The target is an anti-sigma factor antagonist from Chloroflexota, or possibly one domain of that protein.

Target sequence: MAAANIVVNVRQISTKVGIIDIQGEVSASAEKALMDAYAQIGIASTRVIILNFTQMGYMNSSGIGLLVTLLIRVNRQKQHLQAYGLSEHYQQIFKLTRLSDVIHLYATEQDALQVAHTL

The site is mostly helical. It combines the hydrophobic side chains of the target's M35, I64, V68, I72, L96 and L99 with small or polar residues such as G65, T69 and T97, the acidic E31 and the basic R73, R76 and R98.

The binder is a nanobody of 118 residues, numbered sequentially along the chain rather than by an antibody convention.

Starting sequence: QVQLVETGGGLVQPGGSLKLSCAASGSVSSMLLLGWYRQAPGKQRELVATMNSGGYIDSEDSVKGRFTISRDNAKNTVYLQMNSLKPEDTAVYYCNAILLIGRLLWYWGQGTQVTVSS

This is the structural model for those sequences.
Amino acid sequence: MAAANIVVNVRQISTKVGIIDIQGEVSASAEKALMDAYAQIGIASTRVIILNFTQMGYMNSSGIGLLVTLLIRVNRQKQHLQAYGLSEHYQQIFKLTRLSDVIHLYATEQDALQVAHTL
Amino acid sequence: QVQLVETGGGLVQPGGSLKLSCAASGSVSSMLLLGWYRQAPGKQRELVATMNSGGYIDSEDSVKGRFTISRDNAKNTVYLQMNSLKPEDTAVYYCNAILLIGRLLWYWGQGTQVTVSS
Repeated sequence: MAAANIVVNVRQISTKVGIIDIQGEVSASAEKALMDAYAQIGIASTRVIILNFTQMGYMNSSGIGLLVTLLIRVNRQKQHLQAYGLSEHYQQIFKLTRLSDVIHLYATEQDALQVAHTL
Repeated sequence: QVQLVETGGGLVQPGGSLKLSCAASGSVSSMLLLGWYRQAPGKQRELVATMNSGGYIDSEDSVKGRFTISRDNAKNTVYLQMNSLKPEDTAVYYCNAILLIGRLLWYWGQGTQVTVSS
């Protein structure tokens, strides 16, 4: 993944729930890494995709566009998209932009997983 | 405020082709995502194809190889070329644009009817 300042790790928690760990920058250059990670998780029986932003350092407007692209893909597959680990700054950005209305935010991995079990 | 107007729908025989157009009041090159959706009677609206600002295309599996989304930035128009049409493609087709102007804004056209039958 040349020139991208992102590292992505996939954790399949169960047959229905997967986590994408995101480190670094979420911008247009992150597209391949993020979509490849989704392809690893988002096939077969997966119903919930959880984005872990705990080690994300930076996100810009093109990165928000990338998250919207992912959201639409997830929704088309009749899956749910959740997130946790955003800094207070980015939580406020998600609220003001209304992205939190469509990507539900949780305080911790445990909180996100608890909701994921009900979906 | 963005306005989207679809044209190009109509009645066509199975195996035929149509090209839908969506004229936008804003620059299509600056939008986060452009898309085509469709809705058959009694069914939920479903995605057909999207194109992001960088040109990445994502298409529904049932239309891959038959439908192609494209854009003409000079005309502020997005297109859907539909080939090898089947009766199950019959639906109202909607153009969609997503912008970030302080918040996410979803704009929809009024729709254009596509009917595929003998």

Every structure and outcome here is a computed prediction, and none comes from an experiment. Each candidate carries swaps in the binder and is compared with the parent, the best design up to that point. The starting nanobody has no reliably modelled position on the target, so its residues have no known partners.

The first candidate changes L to F at position 33 in CDR1 and G to Q at position 102 in CDR3. Predicted binding is reduced. Both swaps add bulk, and the second removes the backbone freedom of glycine, but the placement remains uncertain and neither can be singled out.

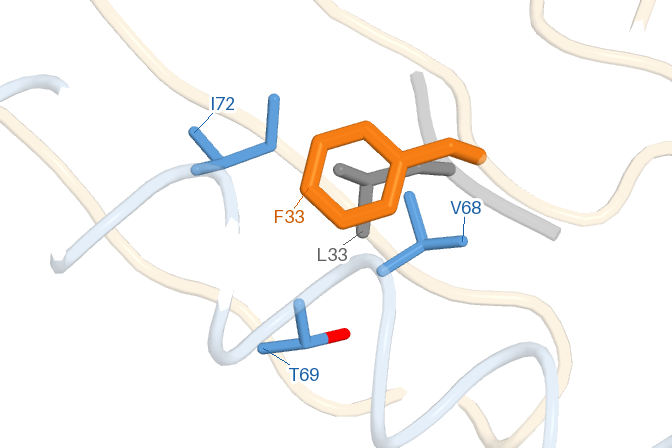
The L to F swap at position 33, with the old side chain in gray, the new one in orange and the target's V68, T69 and I72 in blue. Throughout, dashed lines are the polar contacts of just the one model drawn; the text goes by what most predictions agree on, which may be fewer bonds.

In CDR2, D to N at position 58 removes a negative charge while keeping nearly the same shape. The predicted effect is negative. A carboxylate could be useful at a site with several arginines, although this candidate has no dependable pose to confirm it.

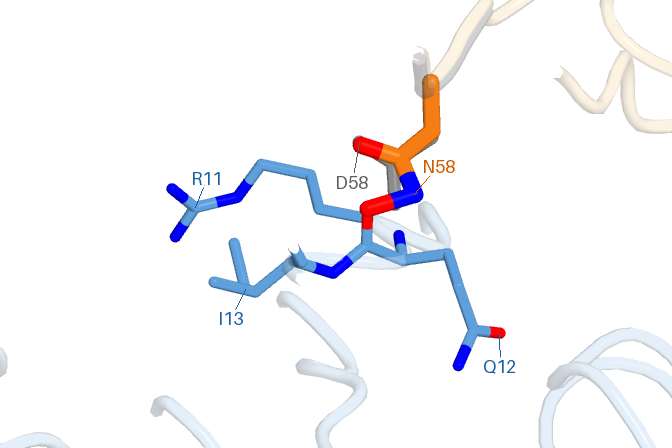
The D to N swap at position 58, with the old binder overlaid on the new pose and the target's R11, Q12 and I13 drawn.

Another CDR2 candidate pairs Y to A at position 56 with D to T at position 58. Computed binding goes down. An aromatic ring and a charge disappear together, and with the complex still unresolved, either loss could be responsible.

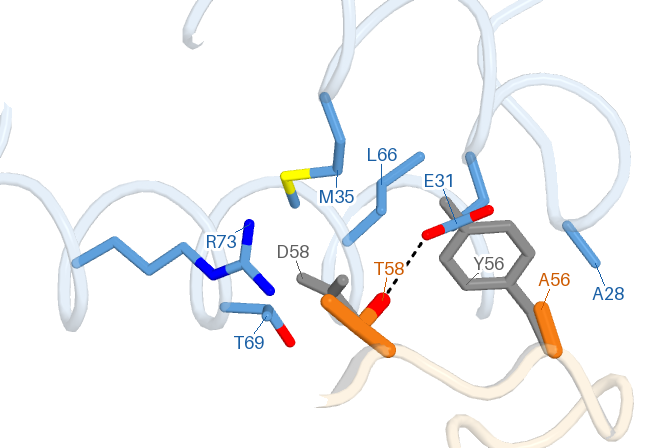
The swaps Y to A at position 56 and D to T at position 58, with the old binder overlaid on the new pose, near the target's E31, M35, T69 and R73.

R to F at position 103 and L to F at position 104 put two aromatic rings side by side in CDR3. The pair is predicted to be harmful. The extra hydrophobic surface does not bring the nanobody to a settled position.

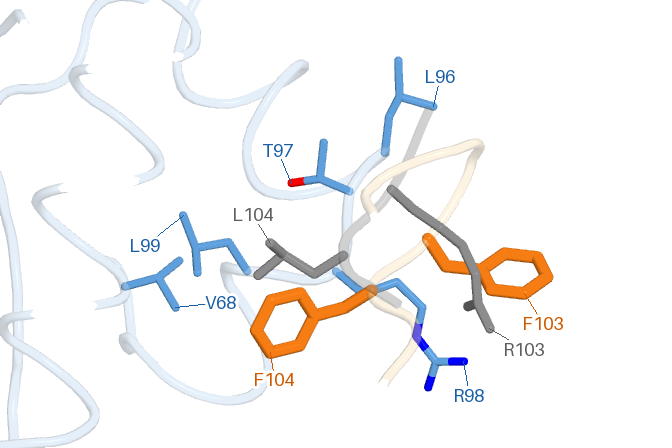
The swaps R to F at position 103 and L to F at position 104, with the target's V68, T97, R98 and L99.

Also in CDR3, L to F at position 100 exchanges a branched aliphatic side chain for a larger, flat one. Predicted binding is weaker. The ring may be harder to accommodate, but no trustworthy contacts are available to test that idea.

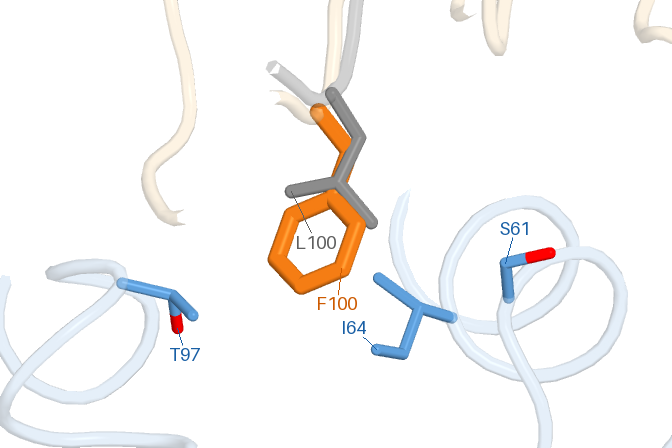
The L to F swap at position 100, with the target's S61, I64 and T97.

Y to K at position 56 adds a positive charge to CDR2, while R to E at position 103 reverses one in CDR3. Together they reduce predicted binding. The orientation stays uncertain, so no particular attraction or repulsion can be blamed.

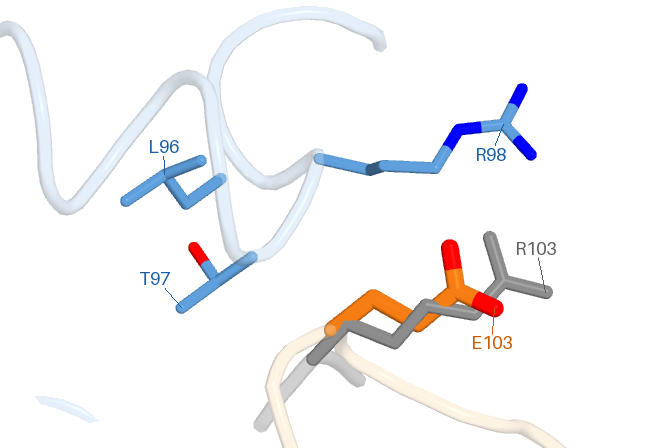
The R to E swap at position 103, with the target's L96, T97 and R98.

The next candidate combines L to E at position 32 in CDR1 with S to W at position 59 in CDR2. Computed binding falls, again without a reliable pose. Burying a charge where leucine stood could be costly, as could fitting an indole in place of serine.

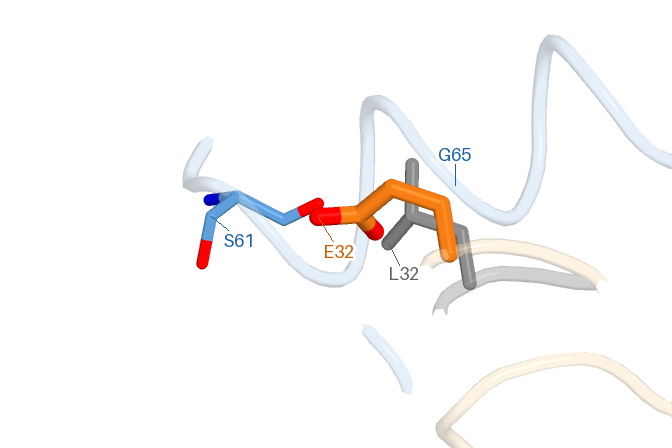
The L to E swap at position 32, with the target's S61 and G65.

L to V at position 33 and I to V at position 98 each remove one carbon, from CDR1 and CDR3 respectively. Neither old residue has an established partner. Predicted binding is improved, and this candidate becomes the parent. The nanobody now adopts a credible pose, with both valines resting against the target's V68. Shorter side chains may let the loops sit closer to the helix, although the gain belongs to the pair.

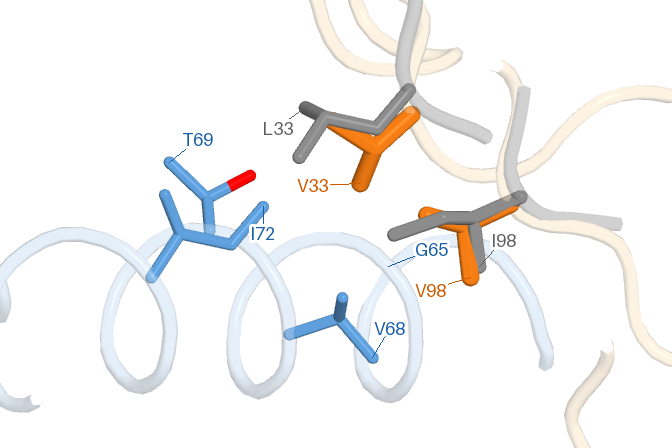
The swaps L to V at position 33 and I to V at position 98, with the target's G65, V68, T69 and I72.

S to G at position 30 in CDR1 is tried with L to V at position 105 in CDR3. Neither old residue holds a consistent contact with the target. The predicted effect is positive, and both swaps are carried forward. The new residues also stay off the target, but the binder's L32 gains a contact with the target's I64, and the binder's R103 no longer brings its charge close to that of the target's R98. A small loop adjustment may thus improve packing and ease repulsion.

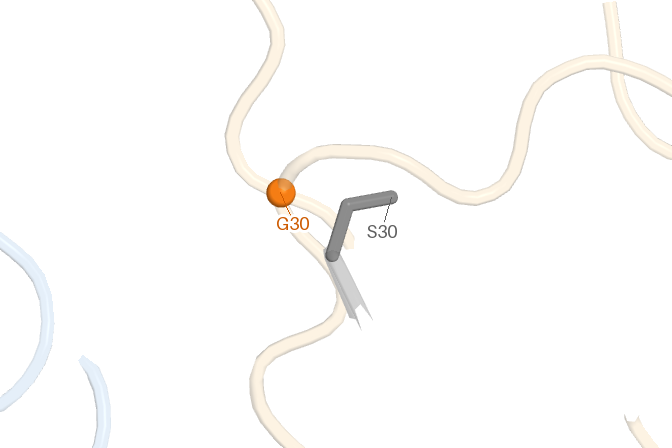
The S to G swap at position 30, with no target residue near enough to be drawn.

In CDR1, L to M at position 34 alters another residue with no lasting target contact. Predicted binding is much stronger, and the methionine joins the parent. It makes no steady contact either, yet the interface shifts around it. The binder's L32 moves from the target's I64 to V68, while the binder's V33 leaves the target's V68 and the framework residue L47 leaves the target's I72. These changes do not account for so large a gain, but the flexible methionine may reseat CDR1 from within the nanobody.

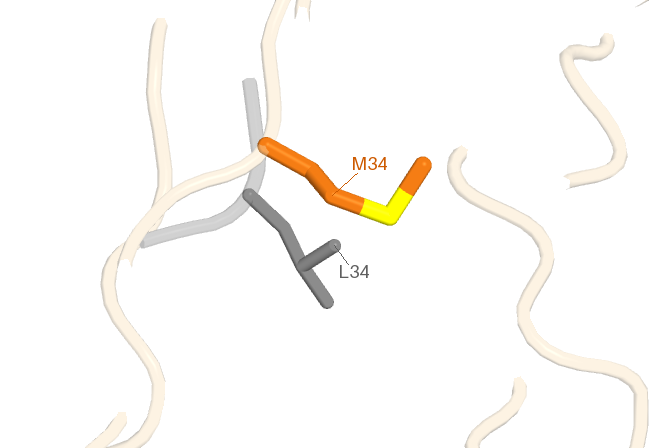
The L to M swap at position 34, with no target residue near enough to be drawn.

V to I at position 98 and V to L at position 105 restore two starting residues. In the parent, V98 only grazes the target's V68 and I72, and V105 has no regular partner. Computed binding drops sharply. The isoleucine sits more firmly against both target residues and L105 stays clear, but the binder's L32 loses the target's V68 and the binder's W106 loses the target's I72. The added bulk may prop the surfaces apart, gaining local contact at the expense of the neighbors.

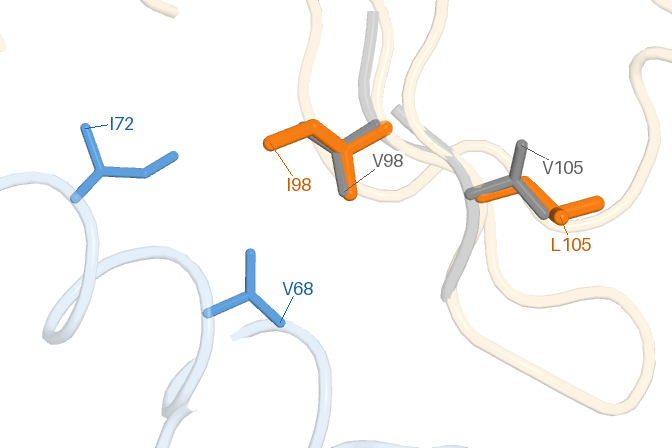
The swaps V to I at position 98 and V to L at position 105, with the target's V68 and I72.

D to I at position 58 comes with V to P at position 98. The parent's D58 forms salt bridges with the target's R73 and R76, while its V98 lightly brushes the target's V68 and I72. Predicted binding is greatly reduced, and the pose becomes unreliable. Isoleucine cannot pair with the arginines, and proline may distort the base of CDR3. Either could be enough.

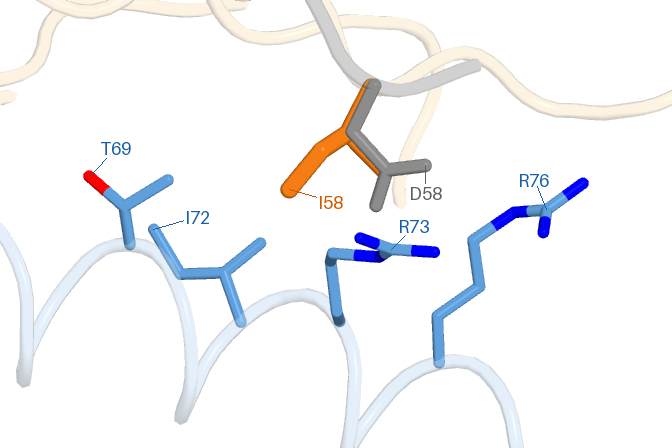
The D to I swap at position 58, with the target's T69, I72, R73 and R76.

Y to A at position 56 is now combined with L to V at position 100. The tyrosine lies across the target's E31, M35 and T69, and the leucine meets the target's I64 and T97. The predicted effect is strongly negative, with no well-defined complex remaining. Both replacements probably fall short of surfaces that the parent reaches, though their shares of the loss are unknown.

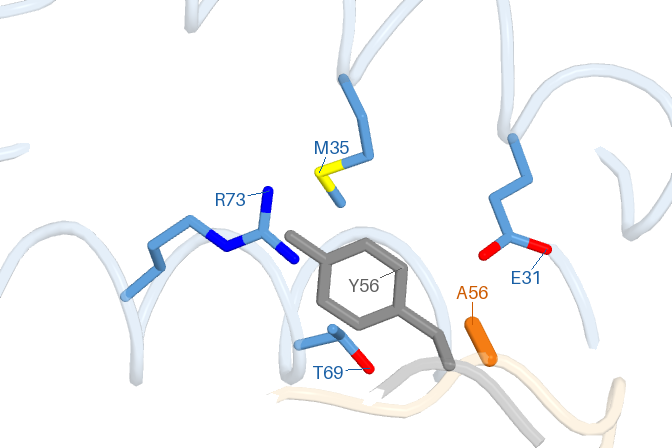
The Y to A swap at position 56, with the target's E31, M35, T69 and R73.

Within CDR3, I to L at position 101 and V to T at position 105 change two residues that make no persistent contact with the target. Predicted binding is weaker. The replacements make none either, and the binder's D58 gains some packing against the target's R73. The contacts do not explain the decline, which may reflect altered branching or polarity within the loop.

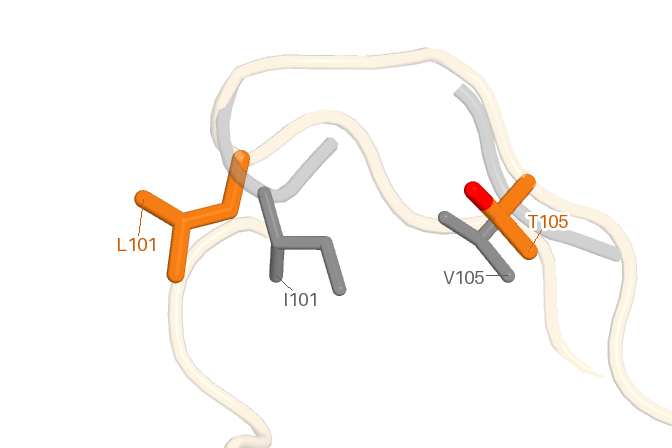
The swaps I to L at position 101 and V to T at position 105, with no target residue near enough to be drawn.

W to F at position 106 shrinks a CDR3 ring system that leans on the target's I72. This single swap is predicted to be very harmful. Phenylalanine keeps no steady hold on the target, which suggests that the reach and breadth of the indole matter and that aromatic character alone is insufficient.

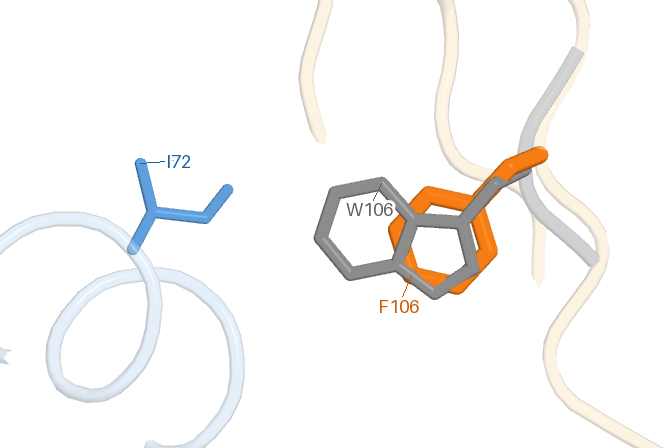
The W to F swap at position 106, with the target's I72.

L to I at position 32 accompanies W to Y at position 106. The leucine nestles against the target's G65 and V68, and the tryptophan covers the target's I72. Computed binding goes down steeply, and the nanobody loses its defined placement. Tyrosine plausibly shares the short reach of phenylalanine. Isoleucine, branching nearer the backbone, may also fit poorly against the helix, but its effect is not isolated.

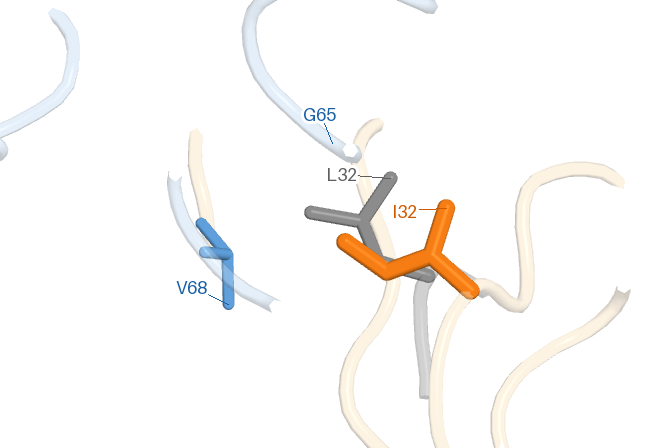
The L to I swap at position 32, with the target's G65 and V68.

V to F at position 33 is paired with R to Q at position 103. In the parent, the valine touches the target's I72 and the arginine lies along the target's T97 and R98. Predicted binding is far weaker, and no dependable pose emerges. Phenylalanine may crowd the helix, in keeping with its earlier appearance at this position, or glutamine may lack the packing length of arginine.

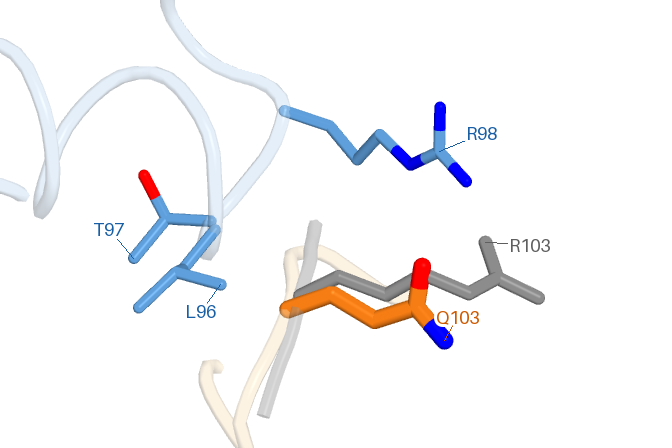
The R to Q swap at position 103, with the target's L96, T97 and R98.

The best design is the parent that gained M34. It carries S to G at position 30, L to V at position 33, L to M at position 34, I to V at position 98 and L to V at position 105. Its predicted binding is much stronger than that of the start, and its interface is modelled with confidence.

Final sequence: QVQLVETGGGLVQPGGSLKLSCAASGSVSGMLVMGWYRQAPGKQRELVATMNSGGYIDSEDSVKGRFTISRDNAKNTVYLQMNSLKPEDTAVYYCNAVLLIGRLVWYWGQGTQVTVSS

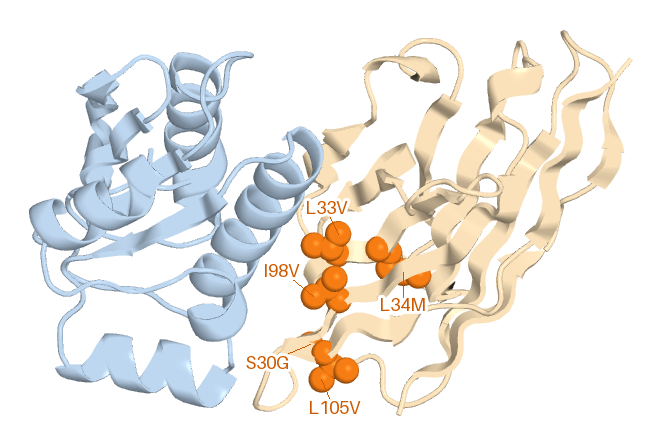
The whole final complex, with the target in pale blue, the binder in pale orange and the side chains that differ from the start as orange spheres.

The predictions favor a closely fitted hydrophobic center over the target's I64, V68 and I72. The binder supplies L32 against G65 and V68, V33 and W106 against I72, L100 against I64 and T97, and L104 against V68 and L99. The binder's L104 also makes a hydrogen bond between backbones with the target's T97, and its R103 lies along the target's T97 and R98.

Around this center, the modelled interface calls for complementary polar groups. The binder's N52 hydrogen-bonds to the target's E31 and T69, and its Y56 spreads over those two and M35. The target's R73 and R76 want acidic partners: the binder's D58 pairs with both, and its framework E60 with R76. That arginine also packs against the binder's L47 and hydrogen-bonds to the binder's S59 through a backbone group.

Among single swaps, the predictions most clearly favor methionine at binder position 34 and tryptophan at 106, with more tentative support for aspartate at 58 and leucine at 100. Paired swaps point to compact valines at 33, 98 and 105. They argue against adding bulk at those three positions, trimming the side chains that reach the target or removing the charge that faces its arginines, and they warn against treating residues outside the interface as free to change.